Engineer: What does the starting design look like on its target? It is an antibody Fv against an Activator of Hsp90 ATPase 1 family protein from Micrococcales.

The target sequence is: MPTYDVAVARLVEAPVGRVWAAWTTPEDLRAWWGPTGFTCPRAEVDLRVGGRIAVTMRAPQEWGGFEQHSAWTIIEASAPTLLRYVFRFTDADGWAITPAQAGIPAEGVPDEGRHEVLLTDLGDGRTELRMTEHGYTTTDARDMSRTGLEQCLDKLTALVETGRAERPAGAA

The starting design is: VH: QITLKESGPTLVKPTQTLTLTCTFSGFSSDYPFVVLSWIRQPPGKALEWLASIAYRDHKNYNPSLKSRLTVTKDTSKNQVVLTMTNMDPVDTATYYCARSYLLPFGYWGQGTLVTVSS VL: DIQMTQSPSSLSTSVGDRVTITCRASQDVDVFLAWYQQKPGKAPKLLIYDAKHLHSGVASRFSGSGSGTDFTFTISSLQPEDVATYFCQQSRKTPYTFGQGTKLEIK

Backbone model:
């Protein structure tokens, strides 16, 4: 069965170490994780092979404020240039669940998705970010995930380019 | 490929209740980020958002029309239904069903013109 | 309710020209701004979401910019098939509201 990847590249006006921190620091993740209008009330990071990054995104109140949880099991972390992990949806307690159990139809969305974040130091304070998500089996699932990812990366870009750690992450 | 199609009466009398059905294919309404909406356009006028139904049946209504509107969803039939009570000639419009991913309306049905007259 | 005001209300220009349409929101809508194309007798077609992102399958000659209250939609080189009415729409706060539209014609 063919698969369809998400592949996004961005020029980020920030040093590679700063961009790396945005992916690997709980405070930064809480500032940017989630599509436009979403917040990230929880982020936990255990940055080692076999460790995991656990995040929660929360929908705007206009969409009912639903939460979606995921855990990223790290298979490679070569600071500051490569983060490679296996993505799974989880329940609120961090146990892996299927997309169907998470309220996402299994159509086109894999139970486990291999993701890669590749950061290339361009010099002069700039970074090329490449993000790849593997394993979607329909183009609709791939395209919906790409849209969400691009929205997340807009927030990441704003965070690292302004130098501000004060972006709210849905704190109560 | 994503399609949406509106069906229902094209002519109603004032005071009657309008019921429109949107039948869709090519996606699941169970995705958390997918929202189904009803939007109308009176002839020659701007689009007006009426109602949305989201994940786990979370609903939003245009406040100016809320007392007249009900939106429901049947995921097993791939349908969304709009009911609008007490129709009036000013409600004559083309009624659209649309799918949004997150916030913008990315896919639209062809629309159905509903004429309200005595 | 957030009012969306478009300018100009109509525009007539030549194939190959750059077209610019503006949209102003009565309140801050951050980046929650979309642009649609609507041809006569047809449903609207989404072109731009989040002020600047092209929707899947949309030609690269279309672009958007802005945040807050002032937004710009641009066609870099007008093509004959771009004759249509263009609308902005905010999704920051319900009720979601649309601009009145800009009717684009070729001279």
């Amino acid at each position: 069965m063919p698969t369809y990847d998400v592949a996004v590249a961005r020029l980020v006006e920030a040093p590679v170490g700063r961009v790396w921190a945005a992916w690997t620091t709980p405070e930064d993740l809480r500032a940017w994780w989630g599509p436009t209008g979403f917040t990230c009330p929880r982020a936990e990071v255990d940055l080692r092979v076999g460790g995991r990054i656990a995040v929660t995104m929360r929908a705007p109140q206009e969409w009912g404020g639903f939460e979606q949880h995921s855990a990223w099991t790290i298979i490679e972390a070569s600071a500051p240039t490569l983060l490679r992990y296996v993505f799974r949806f989880t329940d609120a307690d961090g146990w892996a669940i299927t997309p169907a159990q998470a309220g996402i139809p299994a159509e086109g969305v894999p139970d486990e998705g291999r993701h890669e974040v590749l950061l290339t130091d361009l010099g002069d304070g700039r970074t090329e970010l490449r993000m790849t998500e593997h394993g979607y089996t329909t183009t609709d699932a791939r395209d919906m995930s790409r849209t969400g990812l691009e929205q997340c990366l807009d927030k990441l870009t704003a965070l690292v380019e302004t130098g501000r750690a004060e972006r709210p992450a849905g704190a109560a | 490929q994503i399609t949406l199609k509106e069906s229902g009466p094209t002519l109603v009398k004032p005071t009657q209740t309008l019921t429109l059905t949107c039948t869709f294919s090519g996606f699941s309404s169970d995705y958390p980020f997918v929202v189904l909406s009803w939007i109308r356009q009176p002839p020659g006028k701007a689009l007006e958002w009426l109602a949305s139904i989201a994940y786990r049946d979370h609903k939003n209504y245009n406040p100016s029309l809320k007392s007249r509107l009900t939106v429901t969803k049947d995921t097993s039939k791939n349908q969304v239904v709009l009911t609008m009570t007490n129709m009036d000639p000013v409600d004559t419009a083309t009624y659209y069903c649309a799918r949004s991913y997150l916030l913008p309306f990315g896919y639209w049905g062809q629309g159905t013109l509903v004429t309200v007259s005595s | 309710d957030i009012q969306m005001t478009q300018s100009p209300s109509s525009l007539s220009t030549s194939v190959g020209d750059r077209v610019t349409i503006t949209c102003r929101a009565s309140q801050d809508v951050d980046v929650f701004l979309a642009w649609y194309q609507q041809k006569p007798g047809k449903a609207p077609k989404l072109l731009i979401y989040d002020a600047k992102h092209l929707h899947s399958g949309v030609a690269s000659r279309f672009s958007g910019s802005g945040s807050g209250t002032d937004f710009t939609f641009t066609i870099s080189s007008l093509q004959p098939e771009d004759v249509a009415t263009y609308f902005c729409q905010q999704s920051r706060k319900t009720p979601y509201t649309f601009g009145q539209g800009t009717k684009l014609e070729i001279k």

Analyst: Structures and binding changes alike come from a prediction model, not from laboratory measurement. Numbering is sequential along each chain.

The heavy chain gathers around a largely hydrophobic patch that includes target F38, M57, W63 and F66, and its CDR-H1 also meets the target loop from G103 to P105. The light chain lies against target T36 and G37 and a helical face bearing T147, Q151 and D154.

Engineer: The start is our working design, then. The first trial is heavy-chain S28I, where the CDR-H1 serine only grazes target P105. What happens?

Analyst: The score is about level, so serine stays. Isoleucine finds no lasting contact, although heavy-chain Y31 picks up target G103. The position seems too peripheral for a hydrophobic side chain to matter.

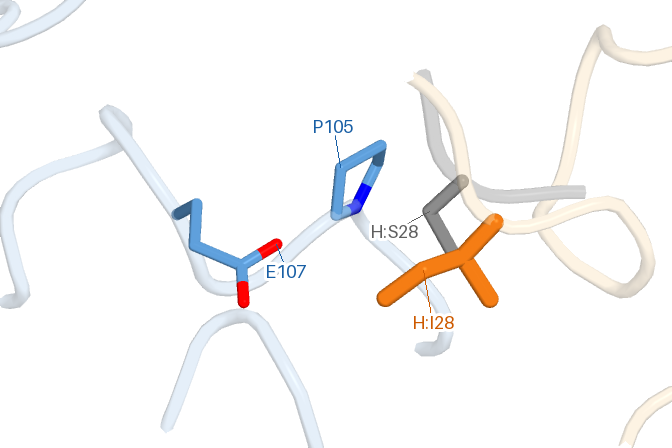
Heavy-chain S28I is shown near target P105 and E107, with the old side chain gray, the new one orange and target residues blue. Here and below, any dashes link polar atoms that lie close in one sampled model; the description keeps to bonds found in a majority of the models.

Engineer: Heavy-chain Y55, in CDR-H2, rests on target F66 and G103. How does Y55W fare?

Analyst: It is inferior by the score and is dropped. The model cannot place this variant reliably, so the idea that the larger indole crowds the site is only a guess.

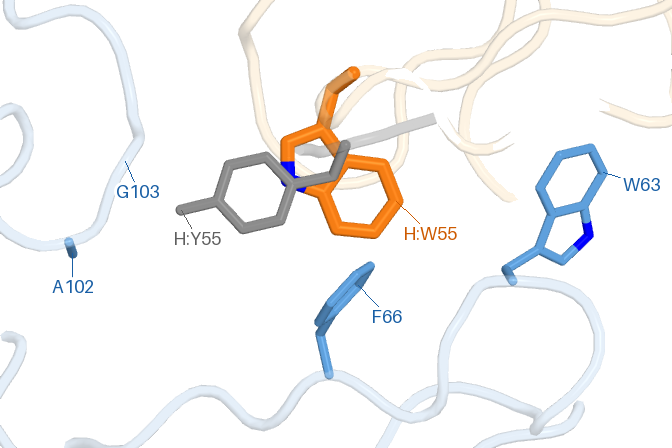
Heavy-chain Y55W is shown with target W63, F66, A102 and G103.

Engineer: Light-chain Y49 is a framework residue lying against target T147. What about Y49T?

Analyst: That is computed to be strongly unfavorable, and tyrosine stays. There is no dependable pose to inspect, but threonine is plausibly too short to reach the helix as the ring does.

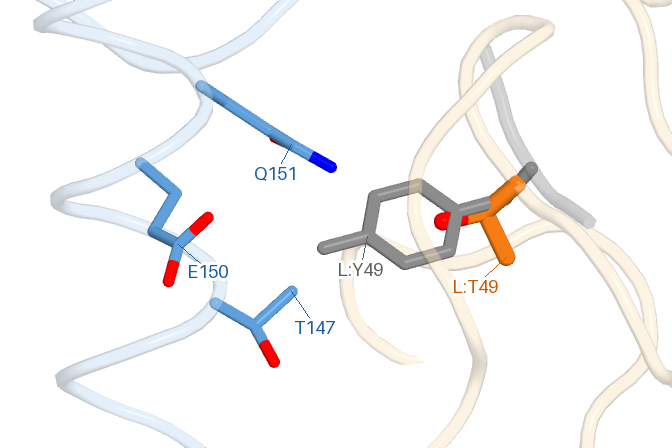
Light-chain Y49T is shown with target T147, E150 and Q151.

Engineer: Heavy-chain Y31F removes the hydroxyl from a CDR-H1 ring that touches target I104 and P105. Does that register?

Analyst: It is computed to be neutral and is not carried forward. Phenylalanine keeps both contacts and adds target G103, which suggests that the hydroxyl contributes little.

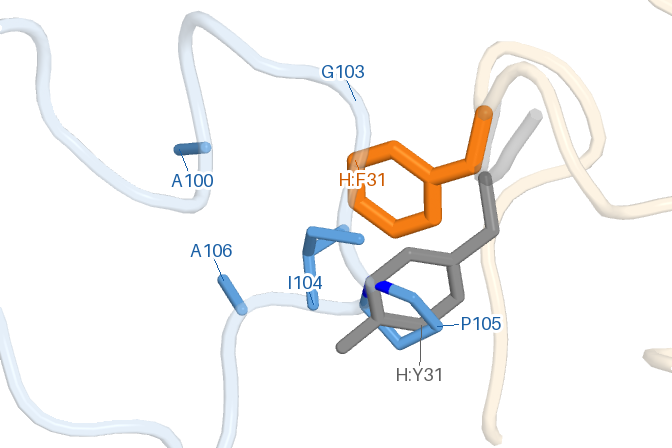
Heavy-chain Y31F is shown with target G103, I104 and P105, the old binder laid onto the new pose.

Engineer: And light-chain Y49P, which puts proline in place of the tyrosine on target T147?

Analyst: By the score it is inferior to the working design, so it is set aside. Its pose is also uncertain. Proline and threonine both remove the aromatic ring, a likely shared cost, though no contacts explain why threonine fares worse.

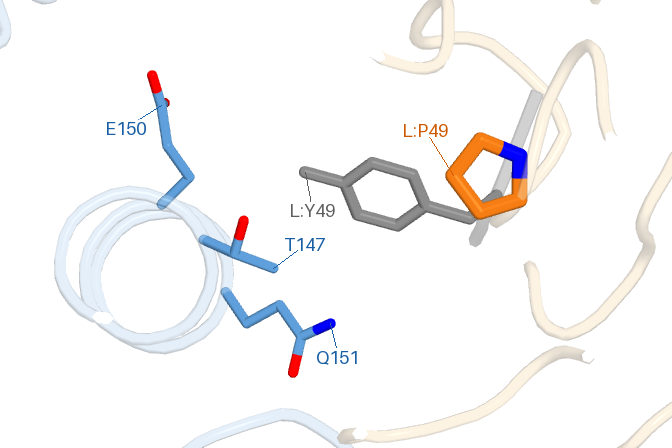
Light-chain Y49P is shown beside target T147, E150 and Q151.

Engineer: Light-chain K52, in CDR-L2, makes only glancing contact with target D154. What does K52N do?

Analyst: The replacement is computed to be unfavorable, and lysine remains. No trustworthy structure emerges. One possibility is that a positive charge helps near the target aspartate, since electrostatic attraction does not require tight packing.

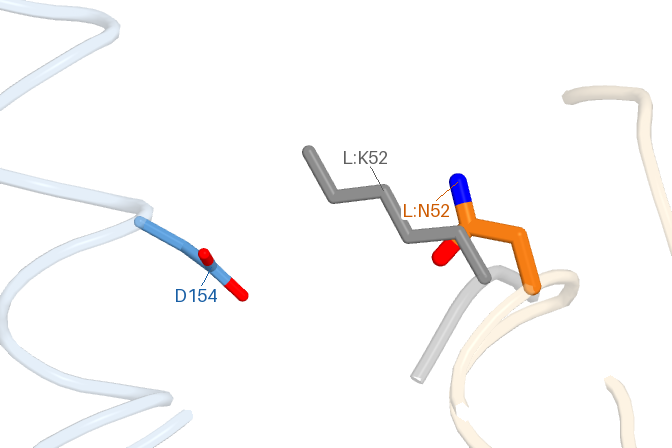
Light-chain K52N is shown with target D154.

Engineer: In the same loop, light-chain D50 hydrogen-bonds to target T36 and Q151 and sits against T36. How does D50E compare?

Analyst: It is inferior by the score, so aspartate stays. Glutamate keeps both hydrogen bonds, but its packing shifts to target Q151 and its charge lies close to target D154. Light-chain F32 also loses target G37. New contacts elsewhere, including a hydrogen bond from light-chain S56 to target D143, apparently do not compensate. The longer acid probably fits this polar site less well.

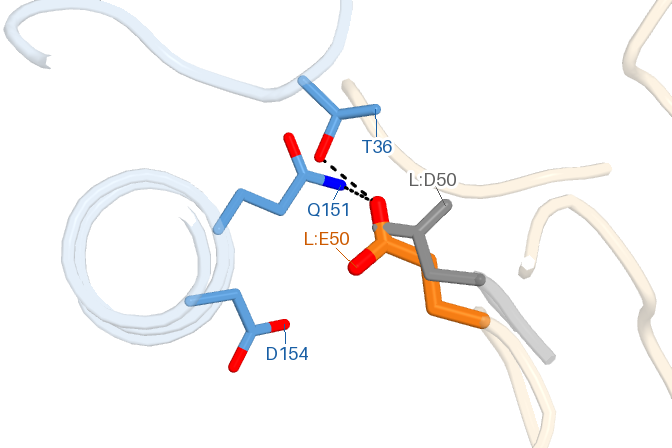
Light-chain D50E is shown with target T36, Q151 and D154.

Engineer: What of heavy-chain Y55Q, exchanging the ring on target F66 and G103 for an amide?

Analyst: The score hardly moves, and the working design keeps tyrosine. Glutamine holds target F66 but lets go of G103, while heavy-chain F33 gains target Q68. Taken with tryptophan, this suggests that the position can do without a ring more easily than it can accept a bigger one.

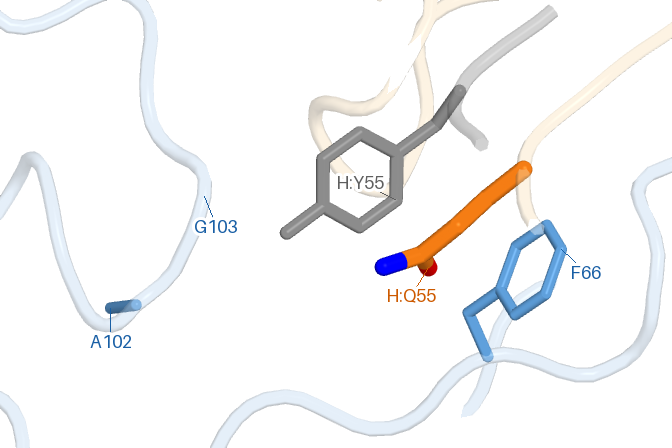
Heavy-chain Y55Q is shown with target F66, A102 and G103.

Engineer: Heavy-chain S28F puts a ring where serine skims target P105. What is the result?

Analyst: It is comparable by the score and is not adopted. Phenylalanine has no stable partner, though heavy-chain Y31 gains target G103 and heavy-chain F33 gains target Q68. As with isoleucine, the added bulk seems to sit outside the interface.

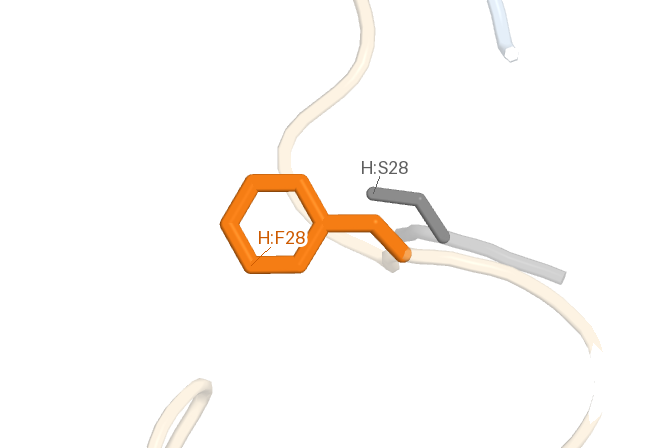
Heavy-chain S28F is shown with the old binder laid onto the new pose and no target residue near enough to draw.

Engineer: Heavy-chain P32, in CDR-H1, presses on target F66 and I104. How does P32A do?

Analyst: It is far superior by the score and becomes the working design. Alanine lies against target F66 and G103, and its backbone hydrogen-bonds to the backbone of G103. Proline has no amide hydrogen and restricts the chain's shape, so replacing it probably supplies a donor and lets the two loops pair.

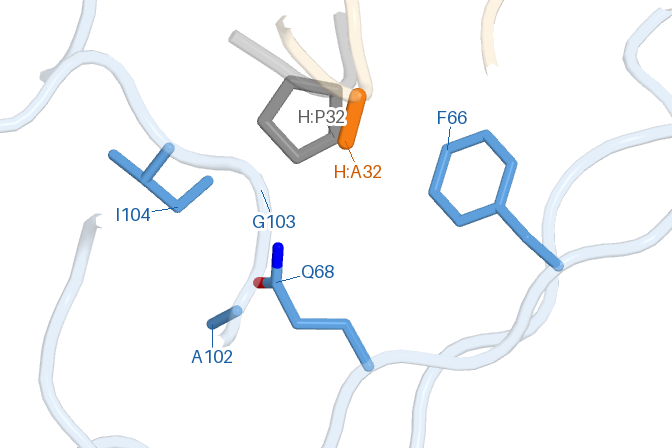
Heavy-chain P32A is shown with target F66, G103 and I104.

Engineer: With that alanine in place, the next trial is heavy-chain N60D. The CDR-H2 asparagine hydrogen-bonds to the backbone of target E62. What follows?

Analyst: It is computed to be strongly unfavorable, so asparagine is retained. Aspartate loses the hydrogen bond and scarcely reaches target E62. Although similar in shape, it cannot donate to a backbone carbonyl, and the target glutamate may repel it as well.

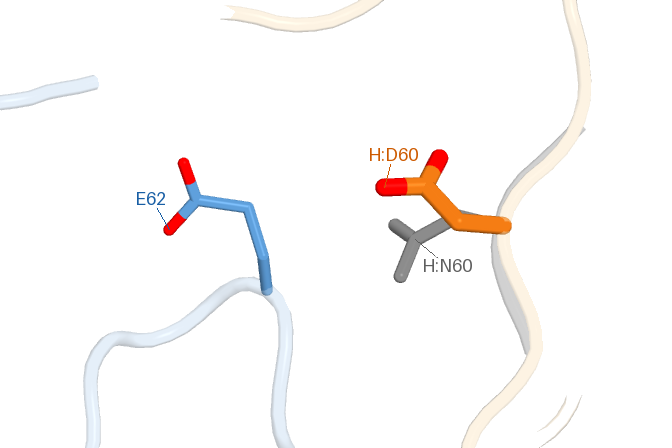
Heavy-chain N60D is shown with target E62.

Engineer: Light-chain F32, in CDR-L1, covers target T36 and G37. What about F32H?

Analyst: The two are about even by the score, and phenylalanine stays. Histidine keeps target T36 but not G37, so a smaller, more polar ring appears adequate.

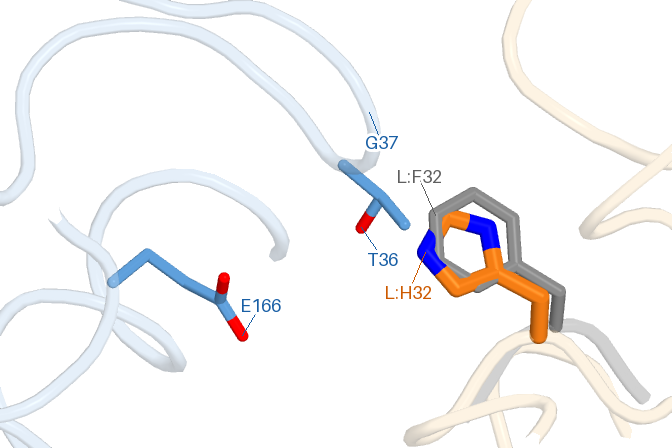
Light-chain F32H is shown with target T36, G37 and E166.

Engineer: In the working design, heavy-chain H58 of CDR-H2 leans on target W63 and G64 and hydrogen-bonds to the backbone of Q61. How does H58V fare?

Analyst: It is computed to be neutral, leaving histidine in place. Valine gives up the hydrogen bond but still meets target W63 and G64. Covering that surface may matter more than the polar contact.

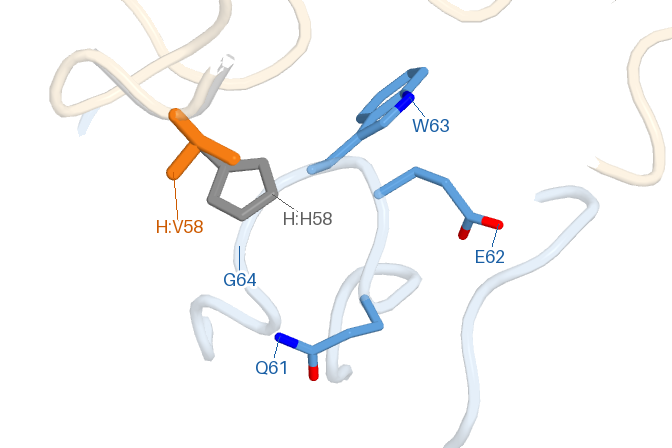
Heavy-chain H58V is shown with target Q61, E62, W63 and G64.

Engineer: Heavy-chain L103, in CDR-H3, touches target W63 in the starting design but has no consistent contact in the working design. And L103V?

Analyst: That replacement is computed to be favorable and joins the working design. Valine only brushes target T147 and Q151, so direct contacts do not explain the gain. A shorter, branched side chain might help the loop settle.

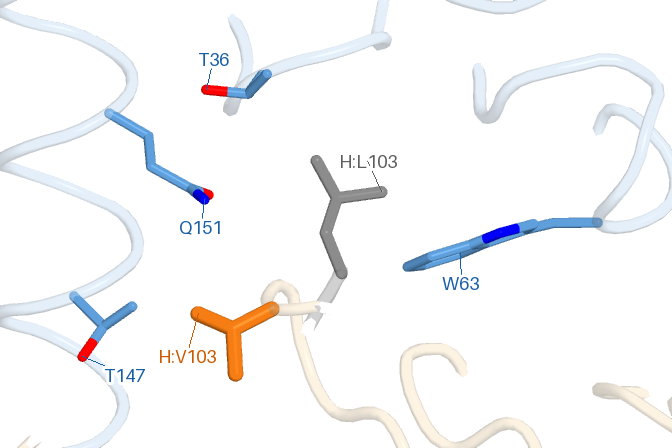
Heavy-chain L103V is shown with target T36, W63, T147 and Q151.

Engineer: Heavy-chain Y31D puts a small acid where tyrosine rests on target I104 and P105. How does it compare?

Analyst: It is superior by the score and is kept. Aspartate touches only target P105. Elsewhere, heavy-chain F33 gains target M57 and Q68, and heavy-chain A54 gains target W63, while heavy-chain Y101 loses target P105 and light-chain V31 loses target E166. Since phenylalanine changes little in the earlier background, the benefit may come from shedding the ring and letting neighbors seat more closely, though size and charge are not separated.

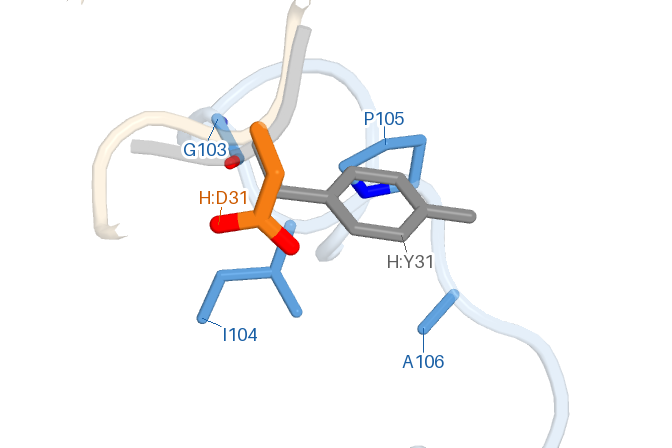
Heavy-chain Y31D is shown with target G103, I104, P105 and A106.

Engineer: Which variant ranks highest overall?

Analyst: Heavy-chain Y31D/P32A/L103V, with the light chain unchanged. It is far superior to the start by the score, and its interface is predicted with confidence.

Its sequence is: VH: QITLKESGPTLVKPTQTLTLTCTFSGFSSDDAFVVLSWIRQPPGKALEWLASIAYRDHKNYNPSLKSRLTVTKDTSKNQVVLTMTNMDPVDTATYYCARSYLVPFGYWGQGTLVTVSS VL: DIQMTQSPSSLSTSVGDRVTITCRASQDVDVFLAWYQQKPGKAPKLLIYDAKHLHSGVASRFSGSGSGTDFTFTISSLQPEDVATYFCQQSRKTPYTFGQGTKLEIK

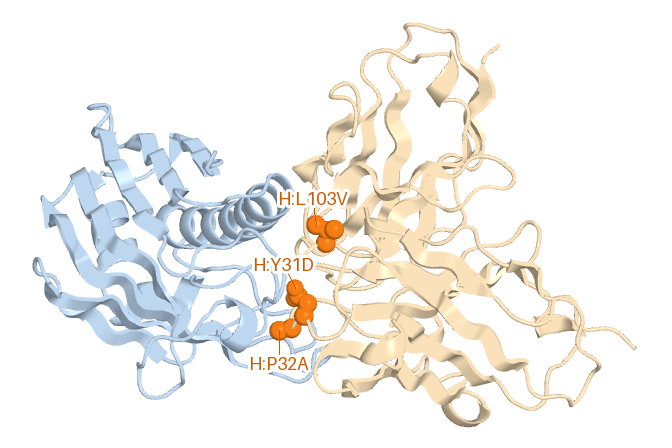
The whole final complex is shown with the target pale blue, the binder pale orange and the side chains that differ from the start as orange spheres.

Engineer: What does this target want from a binder?

Analyst: The predictions favor hydrophobic cover for the central patch, with heavy-chain F33 on target F38, M57 and F66, and the small heavy-chain V35 and A54 on target W63. Beside it, they favor alanine at heavy-chain 32, whose backbone pairs with target G103, and aspartate over tyrosine at heavy-chain 31. Heavy-chain N60 supplies an amide for the backbone of target E62. Heavy-chain Y101 and L102 meet the target helix, with valine preferred to leucine next to them.

They also favor an aromatic at light-chain 49 against target T147, a short acid at light-chain 50 for target T36 and Q151, and lysine at light-chain 52. In the final model that lysine forms a salt bridge with target D154, which light-chain H53 also hydrogen-bonds. Light-chain D28, D30 and R92 engage the target's tail from E166 to G170, though no trial tests them.

The predictions disfavor proline at heavy-chain 32, tryptophan at heavy-chain 55 and aspartate at heavy-chain 60, along with threonine or proline at light-chain 49, glutamate at light-chain 50 and asparagine at light-chain 52. Heavy-chain 28 and 58 and light-chain 32 tolerate the replacements tried, with no computed gain.